Q: The target is a bacterial acetyltransferase of the GNAT family.

Target sequence: MLDLKIKYNELTAEQFIELWETVWGDGPSLEQTRLAMKHTLFRVSIWDGDCIVAMARMNGDMGLNYYIKDVVVRPEYQGKGIGRMLIDELRRFINNNGVKGTDIFVELCAVPDKIPFYEKFGFEANEAQRLKKFYHVE

Starting minibinder: MFEFLEKYDAYESKRLYVALIDIDESDLSPEEEETRDKMLDVLRALIDKKAKEAGIDRYEVMSS

Here is the predicted structure of the unmutated complex.
Amino acid sequence: MLDLKIKYNELTAEQFIELWETVWGDGPSLEQTRLAMKHTLFRVSIWDGDCIVAMARMNGDMGLNYYIKDVVVRPEYQGKGIGRMLIDELRRFINNNGVKGTDIFVELCAVPDKIPFYEKFGFEANEAQRLKKFYHVE
Amino acid sequence: MFEFLEKYDAYESKRLYVALIDIDESDLSPEEEETRDKMLDVLRALIDKKAKEAGIDRYEVMSS
């Protein structure tokens, strides 16, 4: 039986990389990840004892828009409601920090097979092409 | 529909929330999953409500 704890803004670069690599293999460098953690507005992580089992992070200005990134559930913990726990905490943060009565734009990029999961929370997949580019830091 | 949940305090509500999360989704019919999802919504709101009423920081509840 799981005994899950939720932590806020405590996710370290080392913990991020460990969990990231369980799903995607080789992750970003430690130095790059430390920089990202330092500047991330909101980080949520879920723990089974000392084992990190899920994480998400979100950036934005709290008033007009947010971008959700790096939603990961450790493979052996998938098929439960843990992804929902992450989204629930992100939605609570959004609601608690916005201007009452206003709408805030919230977006993410999901692989196709995860679209139905996010649709349960009111996200709409759209067919408009988003422009993207990897910039190489010289 | 879930009025019986109102008797639980913040910590009890968090424990029930996690217990419902722990259910393997493959063990649930679509109707059972919908019911679980509705209960999760209620328990999430109840955690916040009961923590506020008791003067407890929600962080303390969720990190326990």

All structures and binding outcomes here come from computation, not experiment.

The first candidate changes the binder's serine 64 to tryptophan. This loop residue only grazes the target's Asp3 and Lys5. What happens?

A: It ranks far higher and becomes the running best. Trp64 merely brushes target Lys5, so its own contacts don't explain the gain. Elsewhere, binder Asp41 gains a salt bridge to target Arg91, and binder Arg58 trades the target's Tyr8, Glu89 and Arg92 for Asn96.

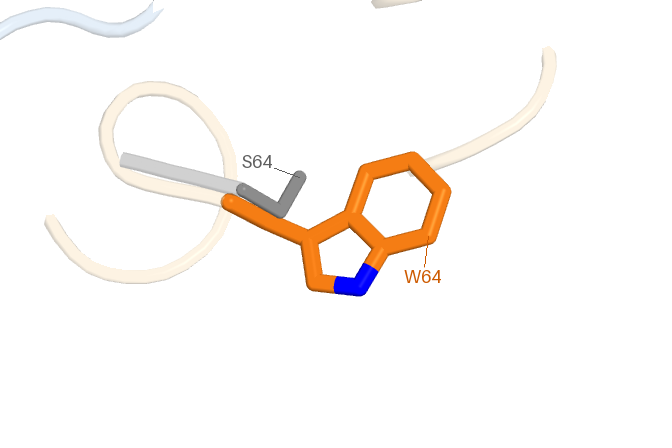
Serine 64 to tryptophan, with the old side chain gray and the new one orange; target residues, blue in close-ups, are too distant to appear here. Throughout, dashed lines are the polar contacts of just the one model drawn; the text goes by what most predictions agree on, which may be fewer bonds.

Q: On helix 3, binder Glu33 forms a salt bridge with target Lys120. What about glutamate 33 to valine?

A: The predicted effect is strongly negative, and the mutation is dropped. No reliable bound arrangement emerges. Valine cannot pair with the lysine and suits helices less well, either of which could contribute.

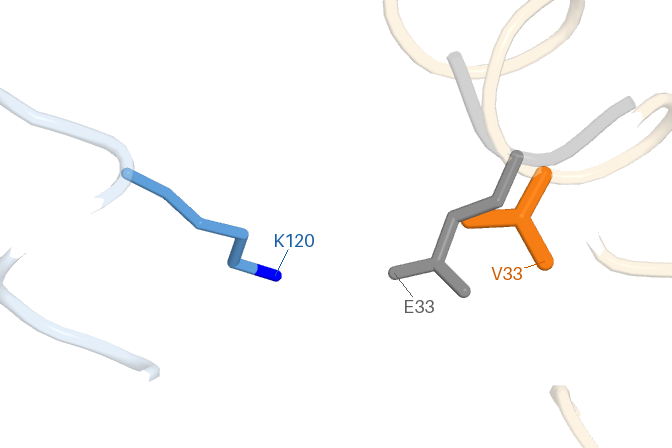
Glutamate 33 to valine, with target Lys120.

Q: Next come alanine 19 to glycine and tyrosine 59 to histidine. Binder Ala19, on helix 2, just reaches target Met1, while Tyr59, on helix 4, rests against target Tyr8.

A: This candidate ranks far lower and cannot be placed on the target with confidence. Glycine may loosen its helix, and histidine offers a smaller ring for packing, but their effects can't be separated.

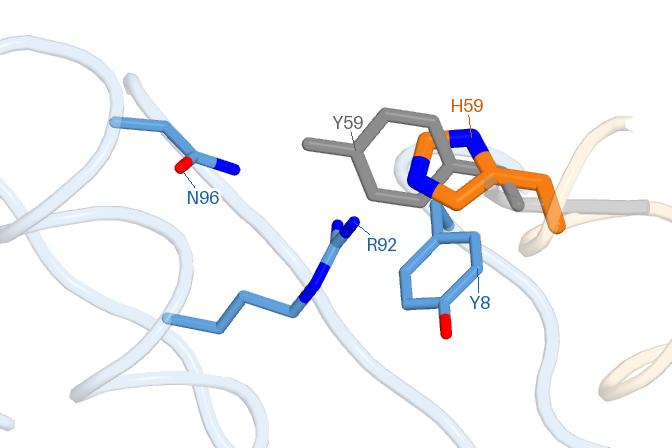
Tyrosine 59 to histidine, with the target's Tyr8, Arg92 and Asn96.

Q: What of aspartate 22 to phenylalanine with methionine 62 to isoleucine? Binder Asp22, on helix 2, hydrogen-bonds to the target's Leu2 backbone and pairs with its Lys80. Binder Met62, on helix 4, lies against target Ile6 and Tyr8, with a backbone hydrogen bond to Ile6.

A: The pair is predicted to bind much worse, with no dependable complex to inspect. Phenylalanine gives up the aspartate's polar bonds, and branched isoleucine may lack methionine's reach. Either could be responsible.

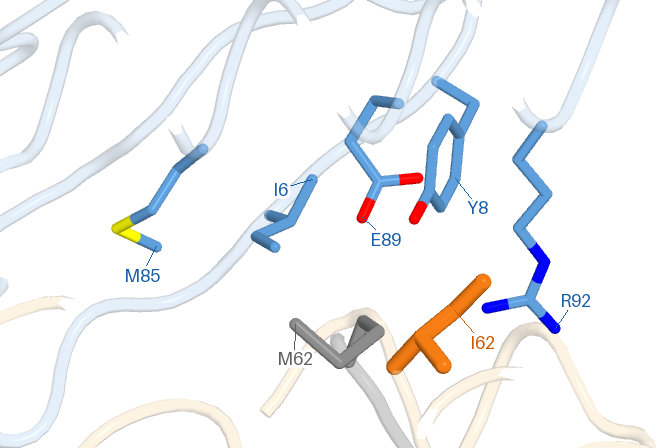
Methionine 62 to isoleucine, with the target's Ile6, Tyr8, Met85, Glu89 and Arg92.

Q: Binder Asp48, on helix 3, makes a salt bridge to target Arg92. How does aspartate 48 to serine fare?

A: It ranks far lower, and the binder's placement becomes uncertain. Serine is short and neutral, so the likely cost is the lost charge partner for that arginine.

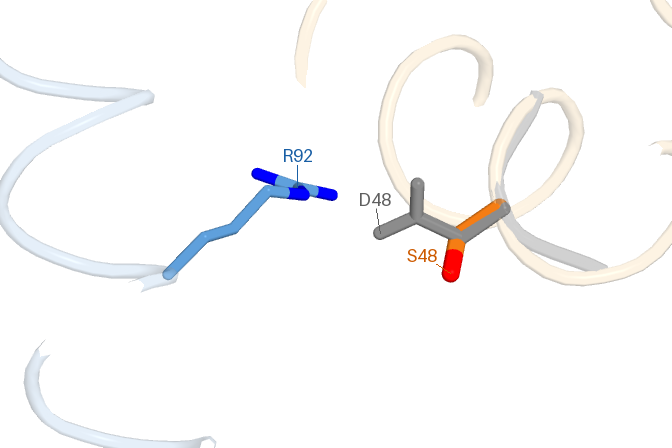
Aspartate 48 to serine, overlaid on the earlier design's pose, with target Arg92.

Q: Now alanine 19 to leucine and arginine 44 to histidine. Binder Ala19 skims target Met1. Binder Arg44, on helix 3, pairs with target Glu89 but also presses against the target's positively charged Arg92.

A: The predicted effect is positive, and both mutations join Trp64 in the running best. Leu19 packs against target Met1, while His44 sits against target Asp88 and Arg92 and hydrogen-bonds to Glu89. Added hydrophobic contact and relief of charge repulsion are both plausible reasons, though neither mutation can take the credit alone.

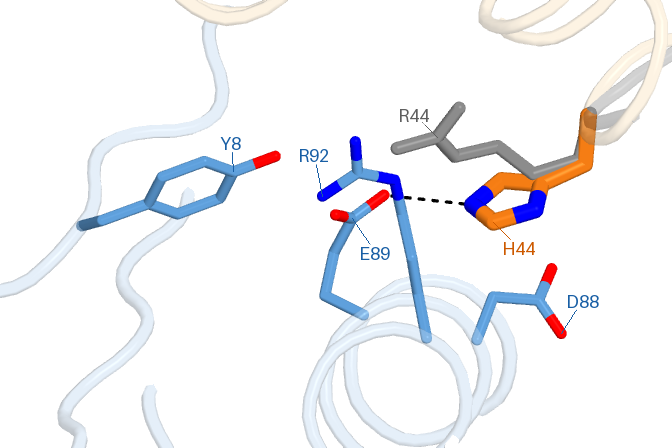
Arginine 44 to histidine, with the target's Tyr8, Asp88, Glu89 and Arg92.

Q: And aspartate 41 to glutamine with serine 63 to tryptophan? Binder Asp41, on helix 3, pairs with target Arg84 near the like-charged Asp88. Binder Ser63, on helix 4, shares a backbone hydrogen bond with target Ile6.

A: Predicted binding is much worse, and no trustworthy pose results. Losing the salt bridge may hurt, or the bulky tryptophan may not fit beside the target's strand.

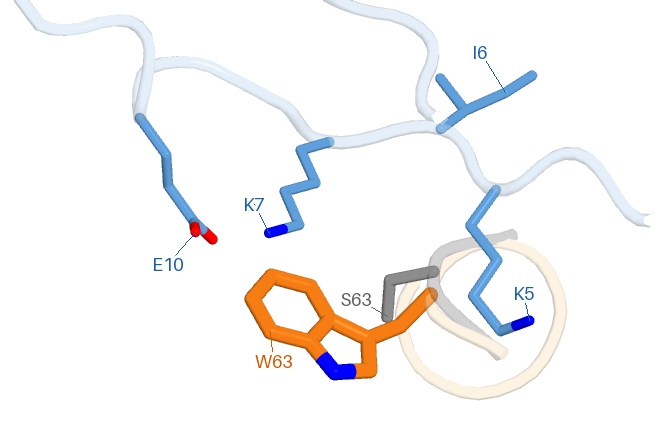
Serine 63 to tryptophan, with the target's Lys5, Ile6, Lys7 and Glu10.

Q: Tryptophan 64 to serine restores the binder's original end. The tryptophan now lightly touches target Leu4 and Lys5. What follows?

A: It ranks higher, so the running best now carries only Leu19 and His44 as mutations. Ser64 hardly contacts the target. Binder Met62 regains target Tyr8, and binder Tyr59 gains a hydrogen bond to target Arg92 while leaving Lys7 and Glu10. Opposite swaps at position 64 each help in a different background, which suggests an indirect effect that local contacts don't explain.

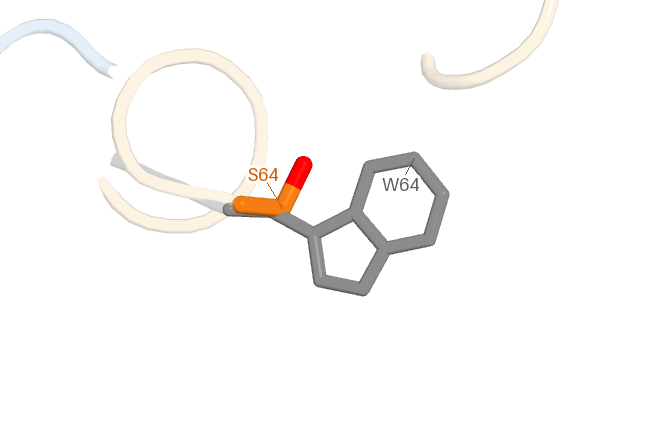
Tryptophan 64 to serine, with no target residue near enough to draw.

Q: Consider tyrosine 17 to methionine with tyrosine 59 to glutamate. Binder Tyr17, on helix 2, lies on target Met85 and hydrogen-bonds to Asp88. Binder Tyr59 lies on target Tyr8 and hydrogen-bonds to Arg92.

A: That candidate ranks lower. Met17 scarcely reaches target Met85, and Glu59 still meets target Tyr8, but neither keeps its tyrosine's hydrogen bond. A ring with a polar tip probably suits at least one of these sites.

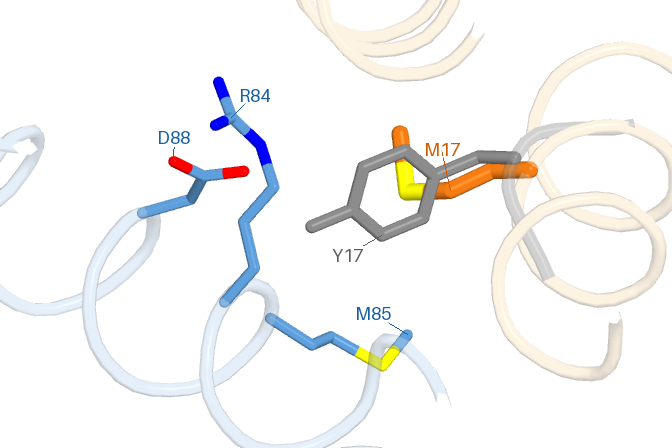
Tyrosine 17 to methionine, with the target's Arg84, Met85 and Asp88.

Q: What about aspartate 37 to leucine plus methionine 62 to valine? Binder Asp37, on helix 3, forms salt bridges with target Arg84 and Lys120, and binder Met62 covers target Ile6 and Tyr8.

A: The predicted effect is large and negative, leaving no credible docking. Leucine removes a negative charge from a positive patch, while valine is shorter than methionine and less at home in a helix. Either or both may matter.

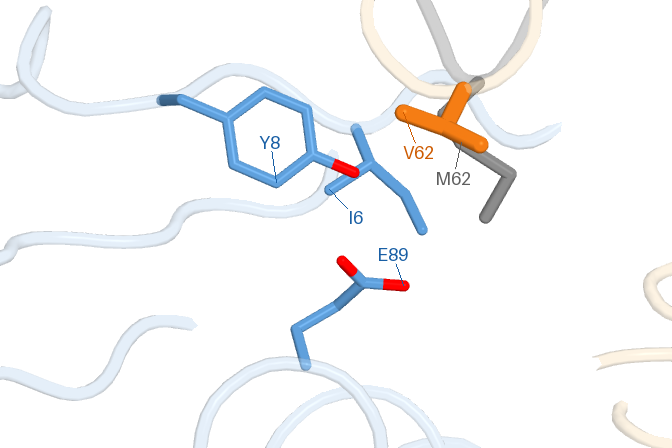
Methionine 62 to valine, overlaid on the earlier design's pose, with the target's Ile6, Tyr8 and Glu89.

Q: On helix 2, take lysine 14 to tryptophan and isoleucine 21 to methionine. Binder Lys14 hydrogen-bonds to the target's Leu4 backbone. Binder Ile21 nestles against target Gly81, Ile82 and Met85, with a backbone bond to Gly81.

A: Together they rank far lower. Trp14 lies against target Ile6 and Met85 but loses the hydrogen bond, and Met21 exchanges target Ile82 for Arg84. Binder Met62 also leaves target Tyr8. The new packing apparently fails to replace what is lost.

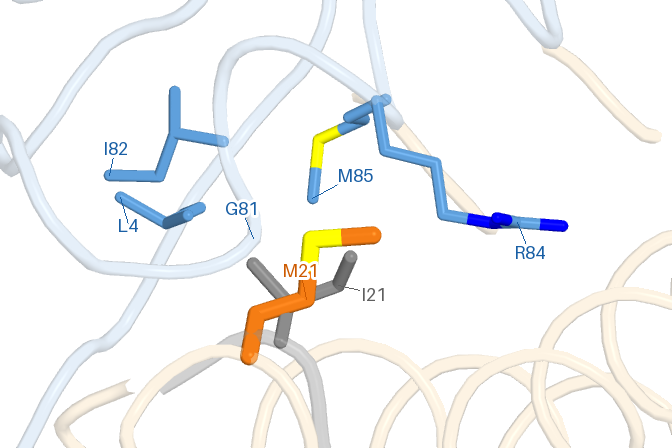
Isoleucine 21 to methionine, with the target's Leu4, Gly81, Ile82, Arg84 and Met85.

Q: How about valine 18 to phenylalanine with arginine 58 to tyrosine? Binder Val18, on helix 2, touches target Leu4. Binder Arg58, on helix 4, hydrogen-bonds to target Tyr8, pairs with Glu89 and lies along Arg92.

A: The ranking is about level, so the running best stays. Phe18 extends to target Ile6 and Met85, while Tyr58 hydrogen-bonds to target Glu89 and rests against Arg92. Binder Lys14 and Met62 lose their bonds to the target's backbone, perhaps offsetting the added packing.

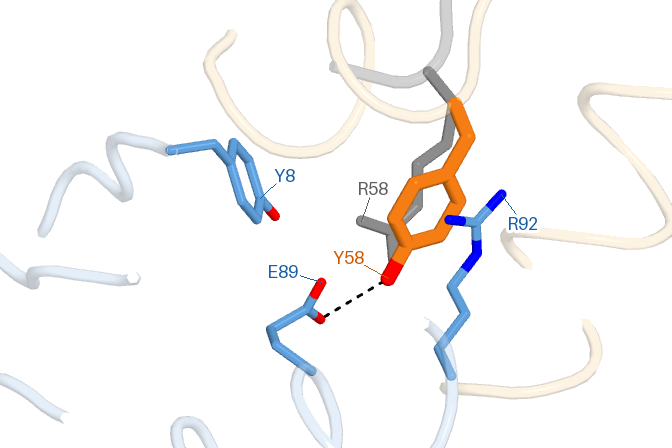
Arginine 58 to tyrosine, with the target's Tyr8, Glu89 and Arg92.

Q: Next are glutamate 25 to lysine and aspartate 37 to glutamate. Binder Glu25, in a loop, lies against target Gly79 and Lys80, with a backbone bond to Gly79. Binder Asp37 bridges target Arg84 and Lys120.

A: This is predicted to bind worse. Lys25 keeps the backbone bond but loses the packing, possibly repelled by target Lys80. Glu37 retains its salt bridges, yet binder Glu33 loses its own to target Lys120, so the longer side chain may also play a part.

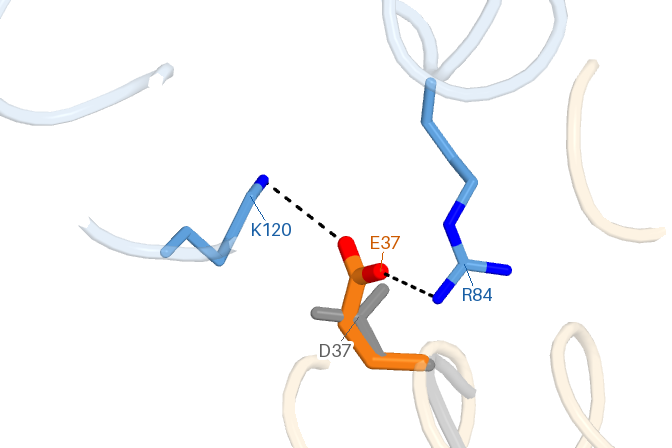
Aspartate 37 to glutamate, with the target's Arg84 and Lys120.

Q: Binder His44 sits against target Asp88 and Arg92 and hydrogen-bonds to Glu89. What does histidine 44 to lysine do?

A: It ranks far lower, without a convincing bound position. Replacing a ring with a flexible positive chain beside target Arg92 is probably unfavorable. Arginine does hold a pose here in earlier designs, though, so charge is unlikely to be the whole explanation.

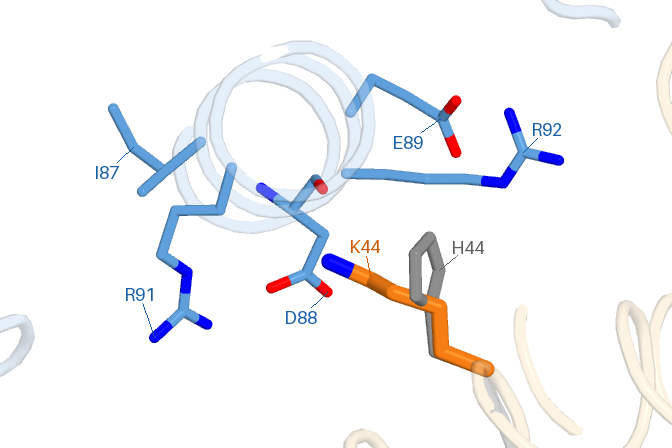
Histidine 44 to lysine, overlaid on the earlier design's pose, with the target's Ile87, Asp88, Glu89, Arg91 and Arg92.

Q: And aspartate 22 to glutamine, where the binder's aspartate bonds to the target's Leu2 backbone and pairs with its Lys80?

A: The predicted effect is negative. Gln22 keeps the bond to target Leu2 and touches Met1, but lets go of Lys80. Binder Ile21 and Glu25 also lose their backbone bonds to target Gly81 and Gly79, suggesting that the aspartate helps hold the binder against this loop.

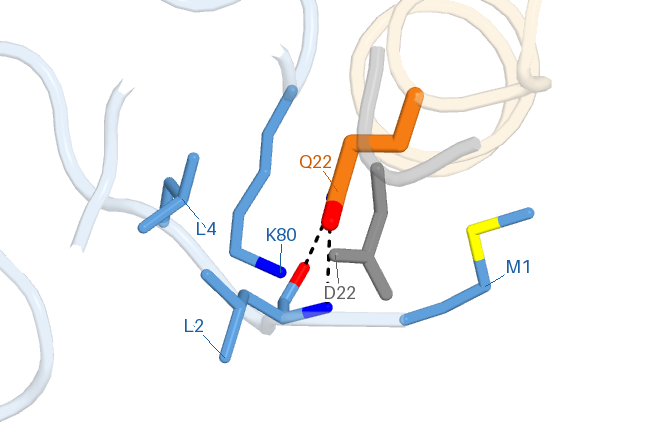
Aspartate 22 to glutamine, with the target's Met1, Leu2, Leu4 and Lys80.

Q: What about histidine 44 to phenylalanine, at the binder position touching target Asp88, Glu89 and Arg92?

A: Predicted binding is essentially unchanged, and His44 stays. Phe44 packs against the same residues without the hydrogen bond. That suggests a largely uncharged ring matters more here than the bond does, which also fits the lysine result.

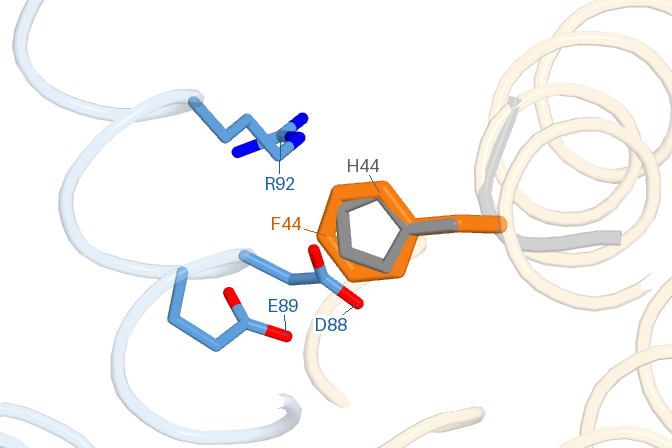
Histidine 44 to phenylalanine, with the target's Asp88, Glu89 and Arg92.

Q: Binder Asp24, in a loop, only skirts target Gly79 and Lys80. How does aspartate 24 to threonine compare?

A: It ranks about the same and is not carried forward. Thr24 makes equally faint contact, so this side chain probably contributes little to the interface.

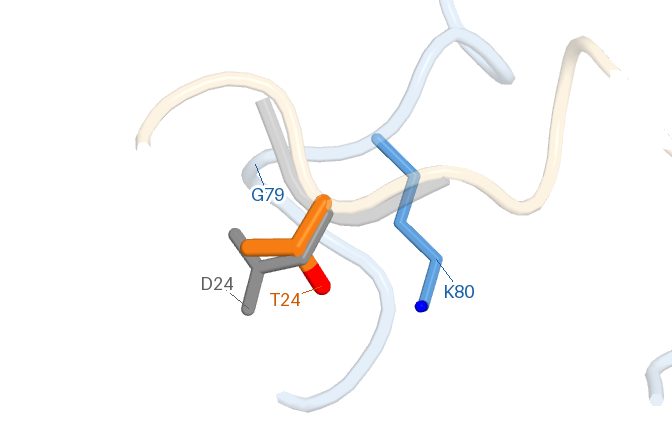
Aspartate 24 to threonine, with the target's Gly79 and Lys80.

Q: Now isoleucine 21 to tyrosine and serine 63 to glutamate. Binder Ile21 fits against target Gly81, Ile82 and Met85, while binder Ser63 just brushes target Lys5 and Ile6.

A: The predicted effect is neutral, and the running best holds. Tyr21 keeps that packing and adds target Arg84, but loses the backbone bond to Gly81. Glu63 meets target Lys7 and Tyr8, near the like-charged Glu10. Binder Arg15 gains a salt bridge to target Asp3 as binder Asp22 loses its bridge to target Lys80. Gains and losses may simply cancel.

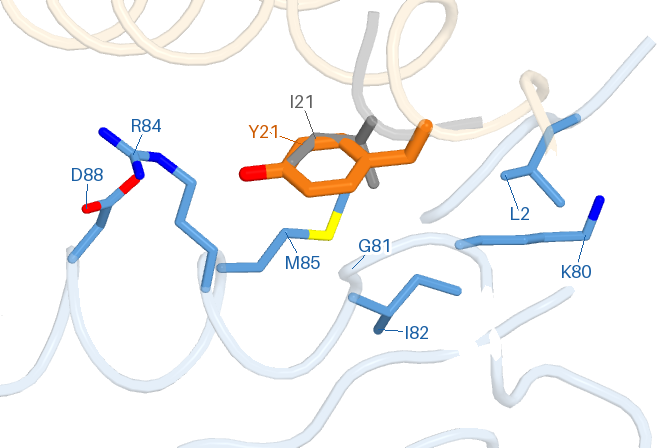
Isoleucine 21 to tyrosine, with the target's Leu2, Lys80, Gly81, Ile82, Arg84, Met85 and Asp88.

Q: Binder Arg58 engages target Tyr8, Glu89 and Arg92. What comes of arginine 58 to glutamine?

A: It ranks lower. Gln58 only grazes target Arg92 and Asn96, leaving Tyr8 and Glu89 behind. Glutamine seems too short to reach the glutamate, which both arginine and tyrosine can do.

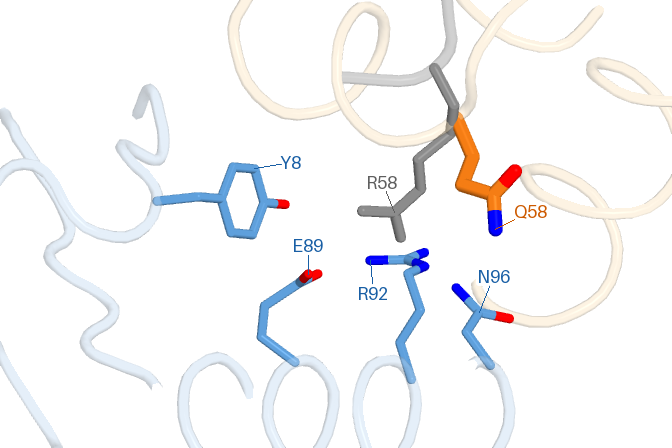
Arginine 58 to glutamine, with the target's Tyr8, Glu89, Arg92 and Asn96.

Q: Which design is best overall?

A: The one carrying alanine 19 to leucine and arginine 44 to histidine, with serine restored at position 64. It ranks far higher than the start, and its interface is predicted with confidence.

Final sequence: MFEFLEKYDAYESKRLYVLLIDIDESDLSPEEEETRDKMLDVLHALIDKKAKEAGIDRYEVMSS

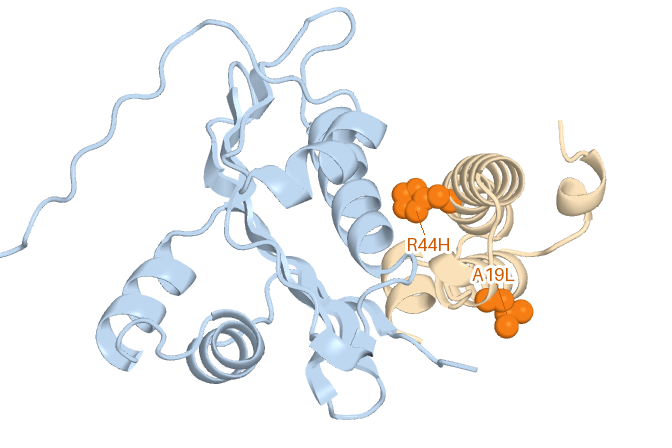
The whole final complex, with the target pale blue, the binder pale orange and the side chains that differ from the start as orange spheres.

Q: So what does this target want from a binder?

A: The predictions favor acidic side chains facing the target's positive residues. Single mutations support binder Asp22 by target Lys80, Glu33 by target Lys120 and Asp48 by target Arg92. Binder Asp37 and Asp41, by target Arg84, appear to follow suit, though their evidence comes from paired mutations.

They also favor a ring, histidine or phenylalanine, at binder position 44, and a side chain at 58 long enough to bond with target Glu89. Packing comes from the binder's Tyr17, Val18, Leu19 and Ile21 against the target's N-terminal stretch and Met85 region, and from its Tyr59 and Met62 against the target's strand, though no candidate isolates their separate worth.

The binder mutations to avoid are those that remove the paired acids, put lysine at 44 or shorten 58 to glutamine, and more tentatively those that put isoleucine or valine at 62. Extra bulk brings no predicted gain in the candidates at positions 14, 18 and 21, where hydrogen bonds to the target's backbone are lost along the way.